Biochemist: Our target is ThiS, a sulfur carrier protein from Actinomycetota: MRVTINGSPREVPDGTTVAQAVRILTTATTGVAVALNDEVVTRGSWDTTALGDSDRVEVLTAVQGG

The starting antibody Fv is: VH: QVQLVQSGAEVKKPGESLKISCKGSGYDFDMIDVGWVRQKPGKGLEWVGIIFPAFSKTRYSPSFQGLVTFSADKSSSTAYLQWSSLQASDTAIYYCARESDEDFNWGMDVWGQGTTVTVSS VL: QSVLTQPPSASGTPGQRVTISCSGGSSNIGRYSVNWYQQLPATAPKLLIYNNNKRPSGVSDRFSGSKSGTSASLAISGLQSVDEADYFCAALGDRGKTALFGGGTKLTVL

A model of the two together, with the target as the first chain:
């Protein structure tokens, strides 16, 4: 399926989670925030929130990385 | 050394406005979410909602939607909870708490001391 | 919206093991981790258990948590008078958009 992560198109497997999308951009374990289609995804739901086709993911970090 | 310090107790009349504060220190306020929790006298904990400073966004419990407003000032590391028109039923202790900054965890790991709000005529 | 159901009270004598249950549904406990909070009299809540069964630093190993299906349990072994408090379970609901607290359990140490 096709999604957008921080404005860049990406092809990801069906069933890819927000947690997995975060790991595409960073290995940081703290100082990371995520929004999916302009709605913030709480940390407790990253590993249970699946991406859908054409979803937009925004990942912010306190440490410049990516 | 991570702390949340809340503003002092308030005594108000119905119809008055109020803004209470929650100042964070010892951590990256901008990247960590702040939850608000109400506890009426003798009752349990109620989730009021959460503010996401990193995205400048807020989310309210359905029970509080339209009744309160959250805001944050990143420069002072302070979150705010405010009412435009208090009611007697708003009498409660209001806690702020930060969300854990560990990966995949959800939990309010540091709590403010609470702000007691009393609304009576 | 779903609620998390706890017994309103529990009791035990010093040295006993007490359990406090928390019952929810597939859209909250069945899908998301359970936390437990302790509230001592006239104090702010304190995170006691997170991620179902993990203890923050400084929390005694007398406290343990478990989750099965849509139910969770807090166990307190070696009960002490200082354990007399209110205990709240919590979990995310509404596809992770909201947080839910149980109604709380007042633990009395006899």

How does it sit?

Structural biologist: All structures and binding effects here are computed, not measured. Numbering is sequential along each chain; binder residues are marked heavy or light, and the rest are the target's. Heavy M31 and F55 lie against the strands around A33 and L60. Heavy CDR-H3 reaches R23, T29 and W46, while the light chain meets the stretch from E39 to T48.

Biochemist: Can I order F to Y at heavy position 55, D to T at heavy 103 and Y to F at light 32 without losing binding?

Structural biologist: Yes, predicted binding improves, making this the working design. Heavy Y55 keeps the ring's packing and adds hydrogen bonds to the backbone of A33, V34, A35 and E58, plausibly through its hydroxyl. Heavy T103 trades an R23 salt bridge for contact with W46, and light F32 still meets S45. No single change can claim the gain.

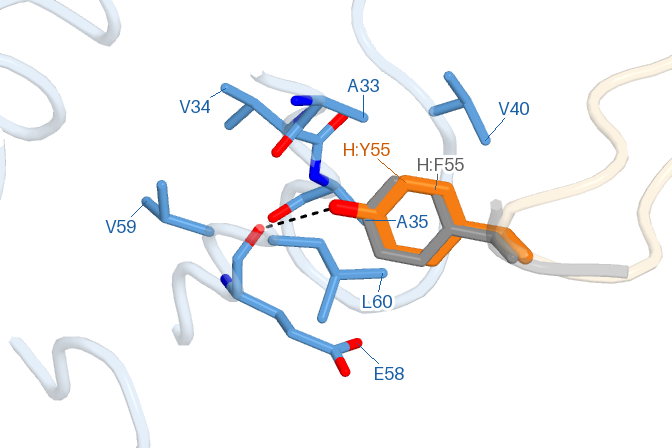
F to Y at heavy 55 near A33, V34, A35 and E58, with the old side chain gray, the new orange and target residues blue. The close-ups each come from a single predicted structure, whose polar contacts are dashed; a bond that most other predictions lack is treated as absent in the text.

Biochemist: Is complex formation favoured by P to L at heavy 53 with T to I at light 98?

Structural biologist: Favoured, in the prediction, and both carry forward. Neither position steadily touches the target, before or after. Heavy K57 gains a hydrogen bond to the D38 backbone and heavy R59 to T42, so the loops may settle differently.

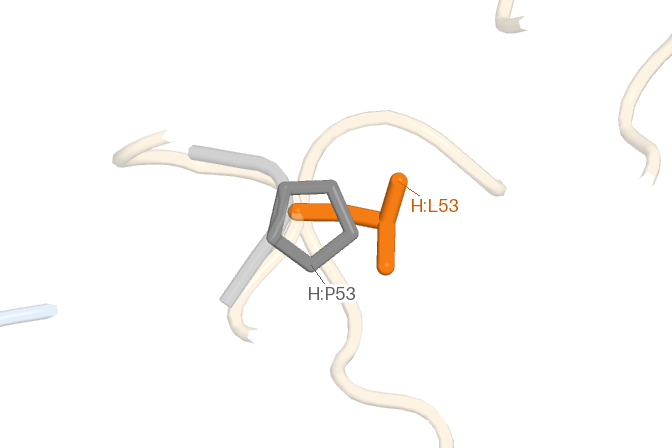
P to L at heavy 53, with no target residue close enough to draw.

Biochemist: I'm thinking about M to F at heavy 31. Worth it?

Structural biologist: Probably, yes. A gain is predicted, and it joins the working design. Methionine touches T61 and A62; phenylalanine also covers G31, V32, A33 and L60. Its broad ring seems to suit this largely nonpolar patch.

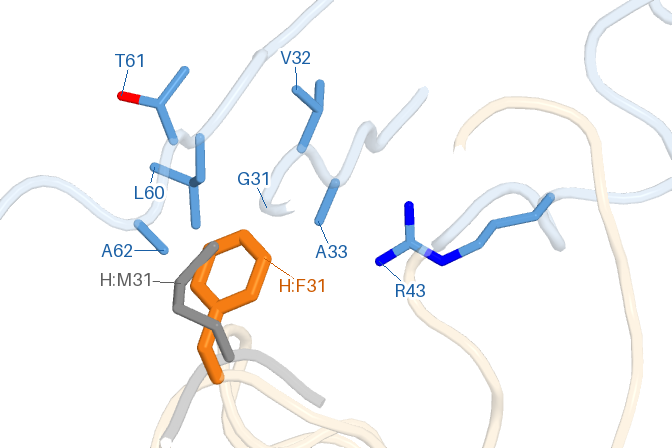
M to F at heavy 31, beside G31 to A33 and L60 to A62.

Biochemist: How does F to I at heavy 52 rank against the working design?

Structural biologist: Far below in predicted binding, so phenylalanine stays. Its ring rests on V40, whereas the variant has no reliable placement. Isoleucine is also hydrophobic, suggesting that shape matters here.

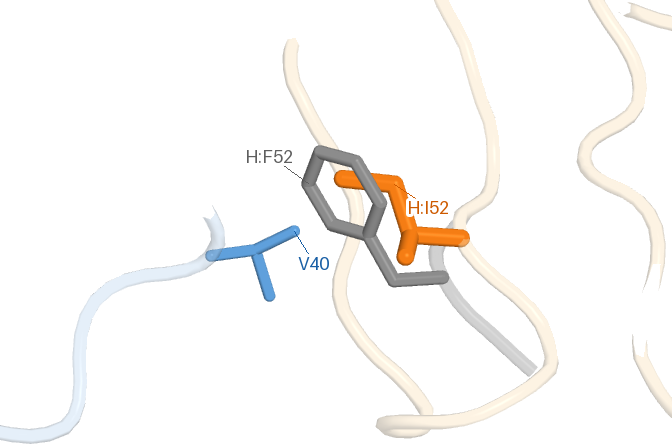
F to I at heavy 52, beside V40.

Biochemist: Can I safely order F to A at heavy 31 with F to Y at heavy 104?

Structural biologist: No, predicted binding drops sharply. Alanine loses the ring's whole patch, presumably because a methyl group cannot span it. Heavy Y104 keeps A19 but exchanges R23 and W46 for D47, which may also cost.

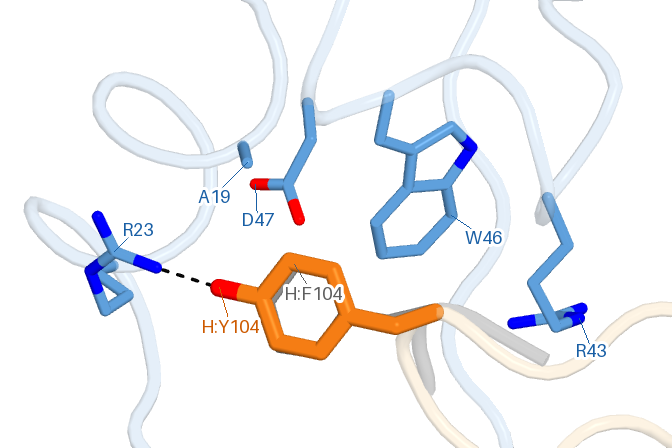
F to Y at heavy 104, near A19, R23, W46 and D47.

Biochemist: Do F to L at heavy 52 and D to Y at heavy 101 favour the complex?

Structural biologist: They strongly disfavour it in the model, leaving no trustworthy arrangement. In the working design, heavy F52 touches V40, and heavy D101 lies against T30 and hydrogen-bonds to G31 and R43. Tyrosine might be too bulky there.

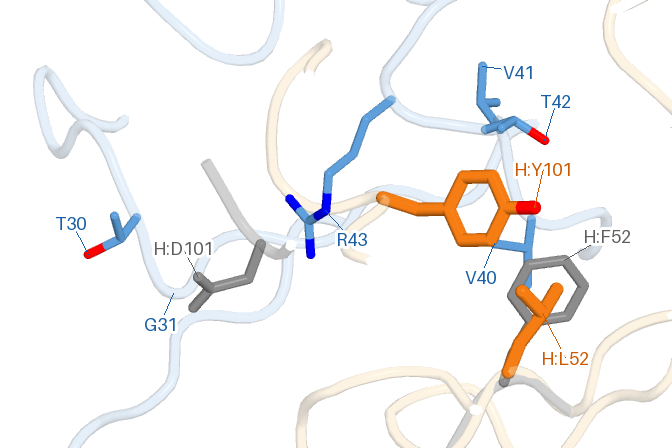
D to Y at heavy 101 and F to L at heavy 52, overlaid on the earlier pose near T30, V40 and R43.

Biochemist: Is R to G at heavy 59 with F to I at heavy 104 worthwhile?

Structural biologist: Probably not; binding is predicted to fall steeply. Glycine gives up arginine's salt bridge to E39 and hydrogen bonds to V40 and T42. Isoleucine loses the ring's hold on A19, R23 and W46, so separate patches lose contact together.

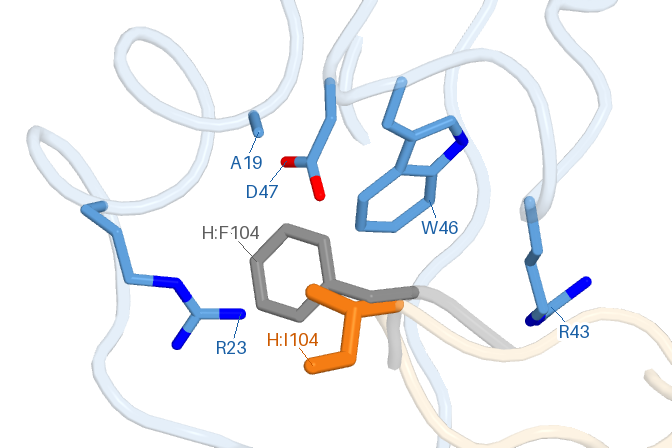
F to I at heavy 104, near A19, R23 and W46.

Biochemist: Where does D to E at heavy 101 with L to I at light 92 rank?

Structural biologist: Far below the working design, with the predicted pose uncertain. Glutamate's extra length might disturb the fit at G31, or isoleucine's branching the packing on T42 and G44.

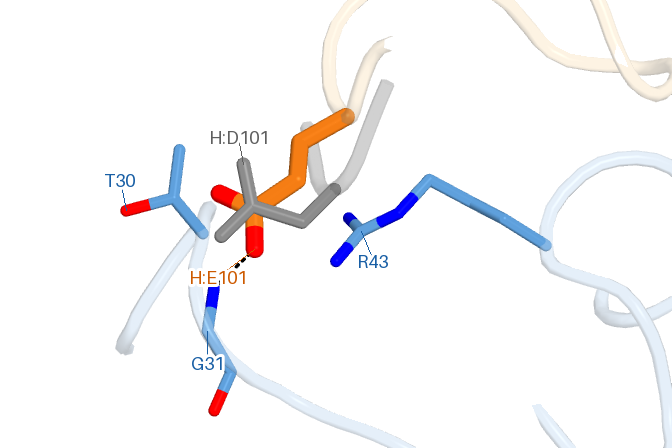
D to E at heavy 101, near T30, G31 and R43.

Biochemist: Can I order F to W at heavy 31 and D to N at heavy 101 without worry?

Structural biologist: No, expect weaker binding. Tryptophan loses V32 and A33, so the larger ring apparently fits less well. Heavy N101 still hydrogen-bonds to G31 and R43, but loses T30 and the negative charge near that arginine.

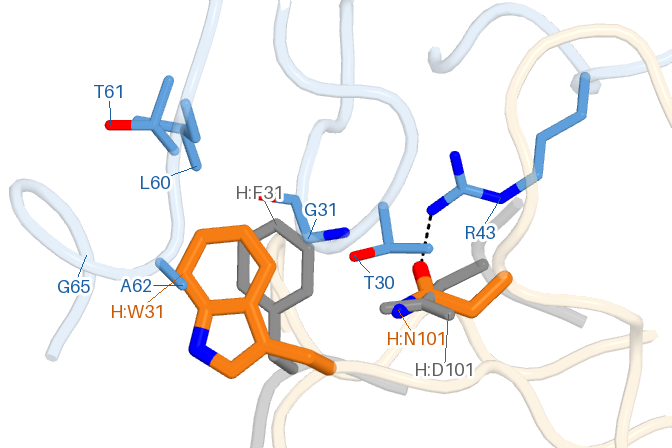
F to W at heavy 31 and D to N at heavy 101, near G31, R43 and L60.

Biochemist: Is the complex favoured by D to E at heavy 101, F to D at light 32 and G to Y at light 96?

Structural biologist: Strongly disfavoured, as modelled, with no dependable contacts to explain why. The changes put heavy D101's bonds at risk, along with light F32's packing on S45 and light G96's backbone hydrogen bond to T42.

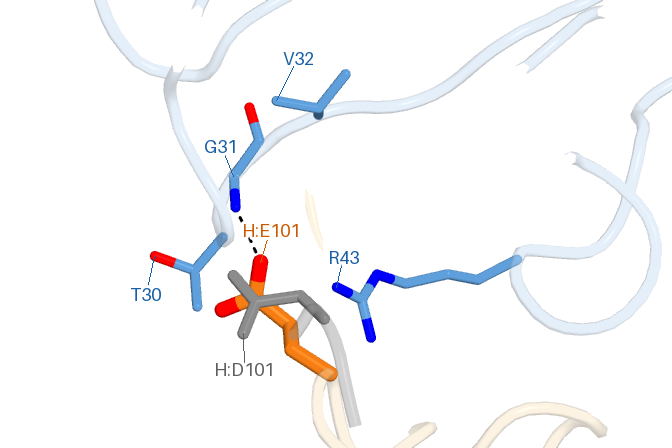
D to E at heavy 101, near T30, G31, V32 and R43.

Biochemist: What about S to R at heavy 100, F to L at heavy 104 and F to I at light 32? Worth trying?

Structural biologist: Probably not; a large loss is predicted. The variant removes rings that touch W46 and S45, and puts a positive charge where the heavy S100 backbone bonds to R43. Repulsion is possible, but the placement is too uncertain to tell.

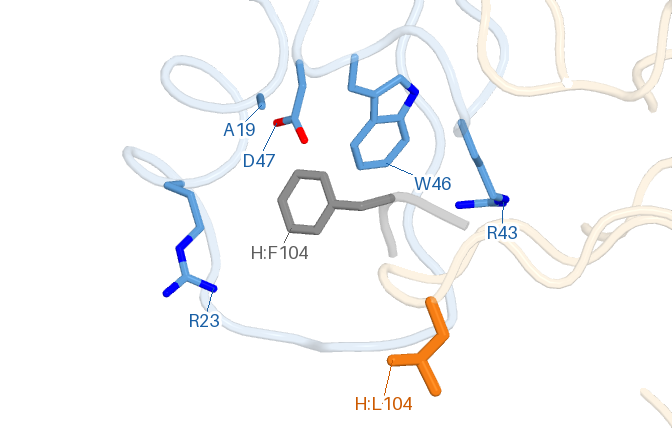
F to L at heavy 104, overlaid on the earlier pose near A19, R23 and W46.

Biochemist: How should I rank D to E at heavy 28, Y to L at heavy 55 and L to E at light 92?

Structural biologist: Far below the working design in predicted binding. Heavy L55 retains most packing but, lacking a hydroxyl, loses the backbone hydrogen bonds. Light E92 swaps packing on T42 and G44 for a hydrogen bond to T42, and heavy E28 loses only glancing contact.

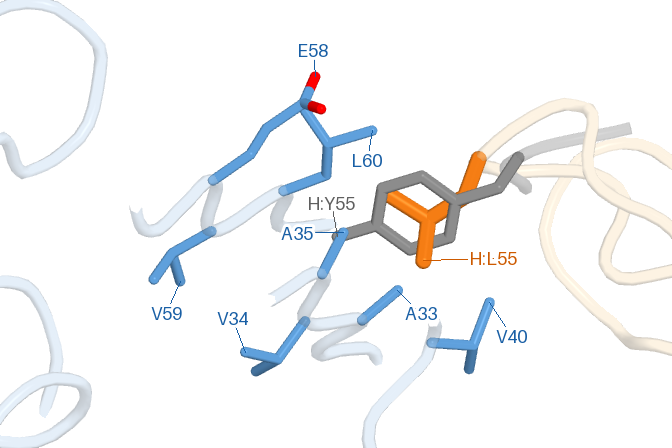
Y to L at heavy 55, near A33, V34, A35 and E58.

Biochemist: Can I order R to K at heavy 59 with F to L at light 32 and keep binding?

Structural biologist: No, a steep drop is predicted, and the pose is unresolved. Lysine keeps the charge but may not span E39, V40 and T42 as arginine does; leucine may cover S45 less well than a ring.

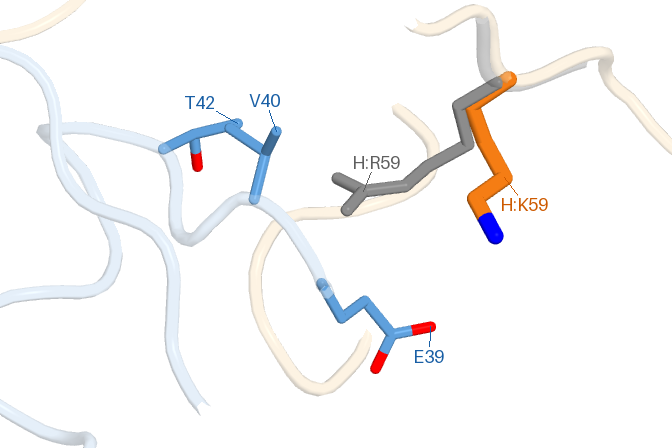
R to K at heavy 59, beside E39, V40 and T42.

Biochemist: Do Y to E at heavy 55 and R to T at light 95 favour association?

Structural biologist: The prediction strongly disfavours it and offers no credible geometry. Light R95 only grazes S45, so I suspect the exchange of a well-packed tyrosine for a negative charge near E58.

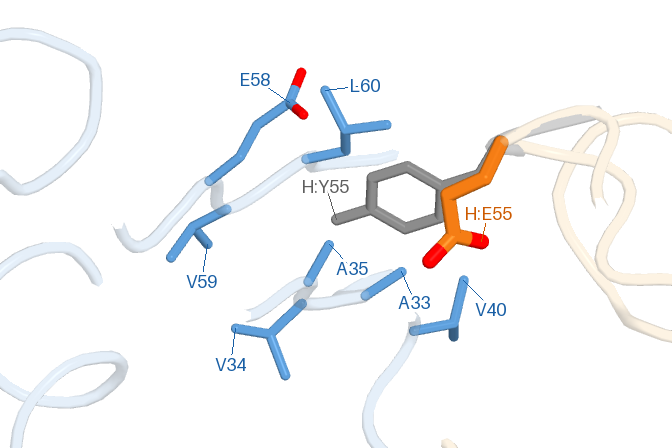
Y to E at heavy 55, overlaid on the earlier pose near A33, E58 and L60.

Biochemist: Is it worth combining Y to L at heavy 55, T to S at heavy 103 and G to E at light 96?

Structural biologist: Probably not; predicted binding falls a long way. The new contacts are unclear, but heavy 55 again lacks its hydroxyl, heavy 103 loses a methyl near T29 and W46, and light 96 loses glycine's flexibility beside T42.

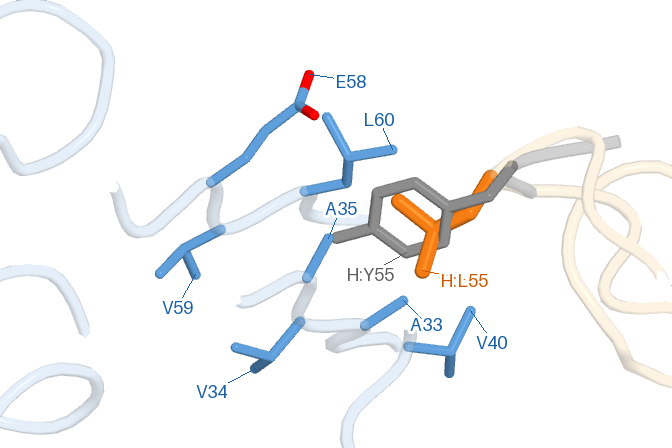
Y to L at heavy 55, near A35, V40 and L60.

Biochemist: Where would you rank A to L at heavy 54, W to Y at heavy 106 and R to H at light 95?

Structural biologist: Far below the working design, by prediction. The original residues merely brush the target, and the variant cannot be placed reliably, so contacts don't explain this loss.

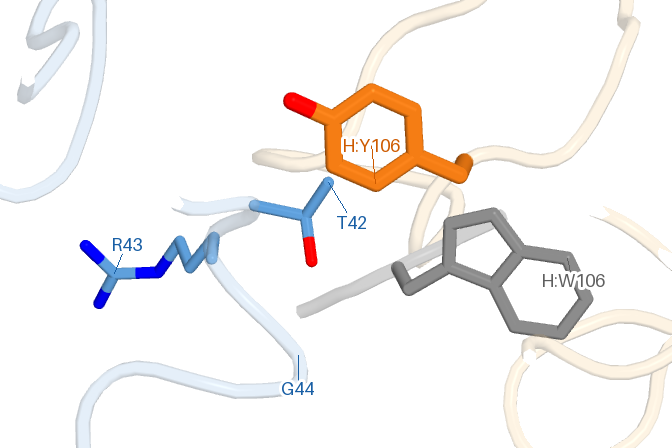
W to Y at heavy 106, near T42, R43 and G44.

Biochemist: Can I order D to N at heavy 28 and F to N at heavy 104 without losing binding?

Structural biologist: Yes, binding is expected to improve, and both carry forward. Heavy N104 leaves A19 and R23 but lies against W46 and D47, hydrogen-bonding to their backbones and the D47 side chain. A small amide seems to suit those polar groups. Heavy D101 gains a salt bridge with R43. Heavy N28 only skims A62, though it could contribute.

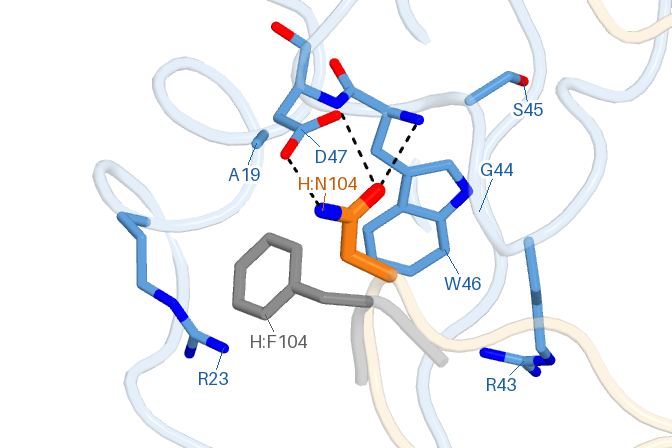
F to N at heavy 104, near R43, W46 and D47.

Biochemist: Is complex formation favoured by K to G at heavy 57 with T to L at heavy 103?

Structural biologist: Strongly disfavoured in the prediction. Glycine loses lysine's contacts with D38 and V40. Leucine loses threonine's hydrogen bonds to R23 and T29 and its packing on T29, V32 and W46, perhaps because it is too large.

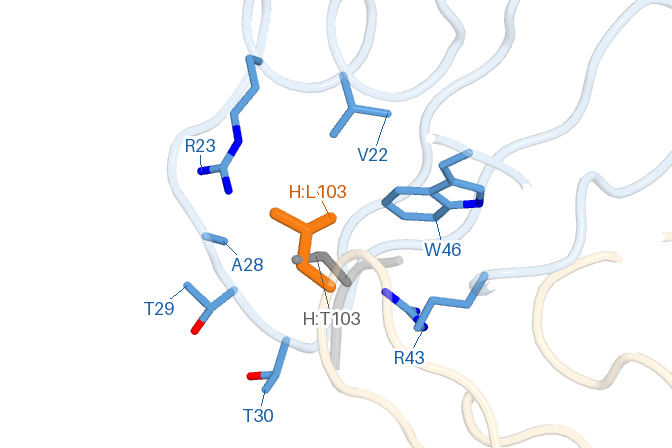
T to L at heavy 103, near R23, T29 and W46.

Biochemist: Which design is best overall?

Structural biologist: The one carrying heavy N28, F31, L53, Y55, T103 and N104 with light F32 and I98, predicted to bind far better than the start: VH: QVQLVQSGAEVKKPGESLKISCKGSGYNFDFIDVGWVRQKPGKGLEWVGIIFLAYSKTRYSPSFQGLVTFSADKSSSTAYLQWSSLQASDTAIYYCARESDETNNWGMDVWGQGTTVTVSS VL: QSVLTQPPSASGTPGQRVTISCSGGSSNIGRFSVNWYQQLPATAPKLLIYNNNKRPSGVSDRFSGSKSGTSASLAISGLQSVDEADYFCAALGDRGKIALFGGGTKLTVL

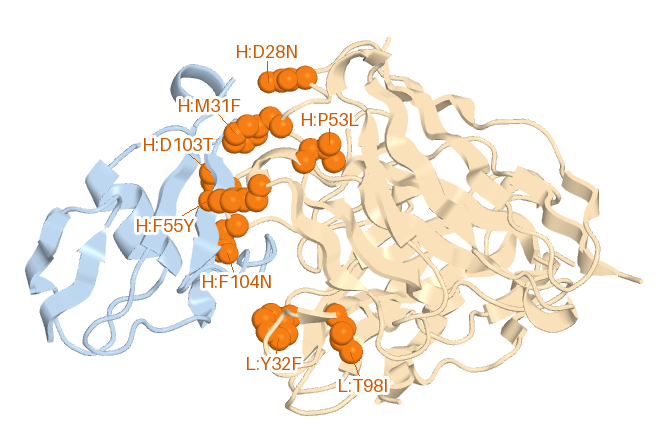
The final complex, with the target pale blue, the binder pale orange and side chains differing from the start as orange spheres.

Biochemist: So what does this target want?

Structural biologist: The predictions favour rings on its strands: phenylalanine at heavy 31 for packing, and tyrosine at heavy 55 for packing plus backbone hydrogen bonds. Beside V40 they favour phenylalanine at heavy 52, with long, basic hydrogen-bond donors at heavy 57 and 59. In CDR-H3 they favour compact polar residues: heavy D101 against R43, heavy T103 by T29 and heavy N104 at W46 and D47. Light F32, L92 and G96 cover T42, G44 and S45, and light K97 pairs with E39.

They argue against aliphatic replacements for those rings, glycine at heavy 57 or 59, and larger residues at heavy 101, heavy 103 or light 96. Only heavy 31 and 52 are ever changed alone, so the other preferences are inferred from contacts and combined changes.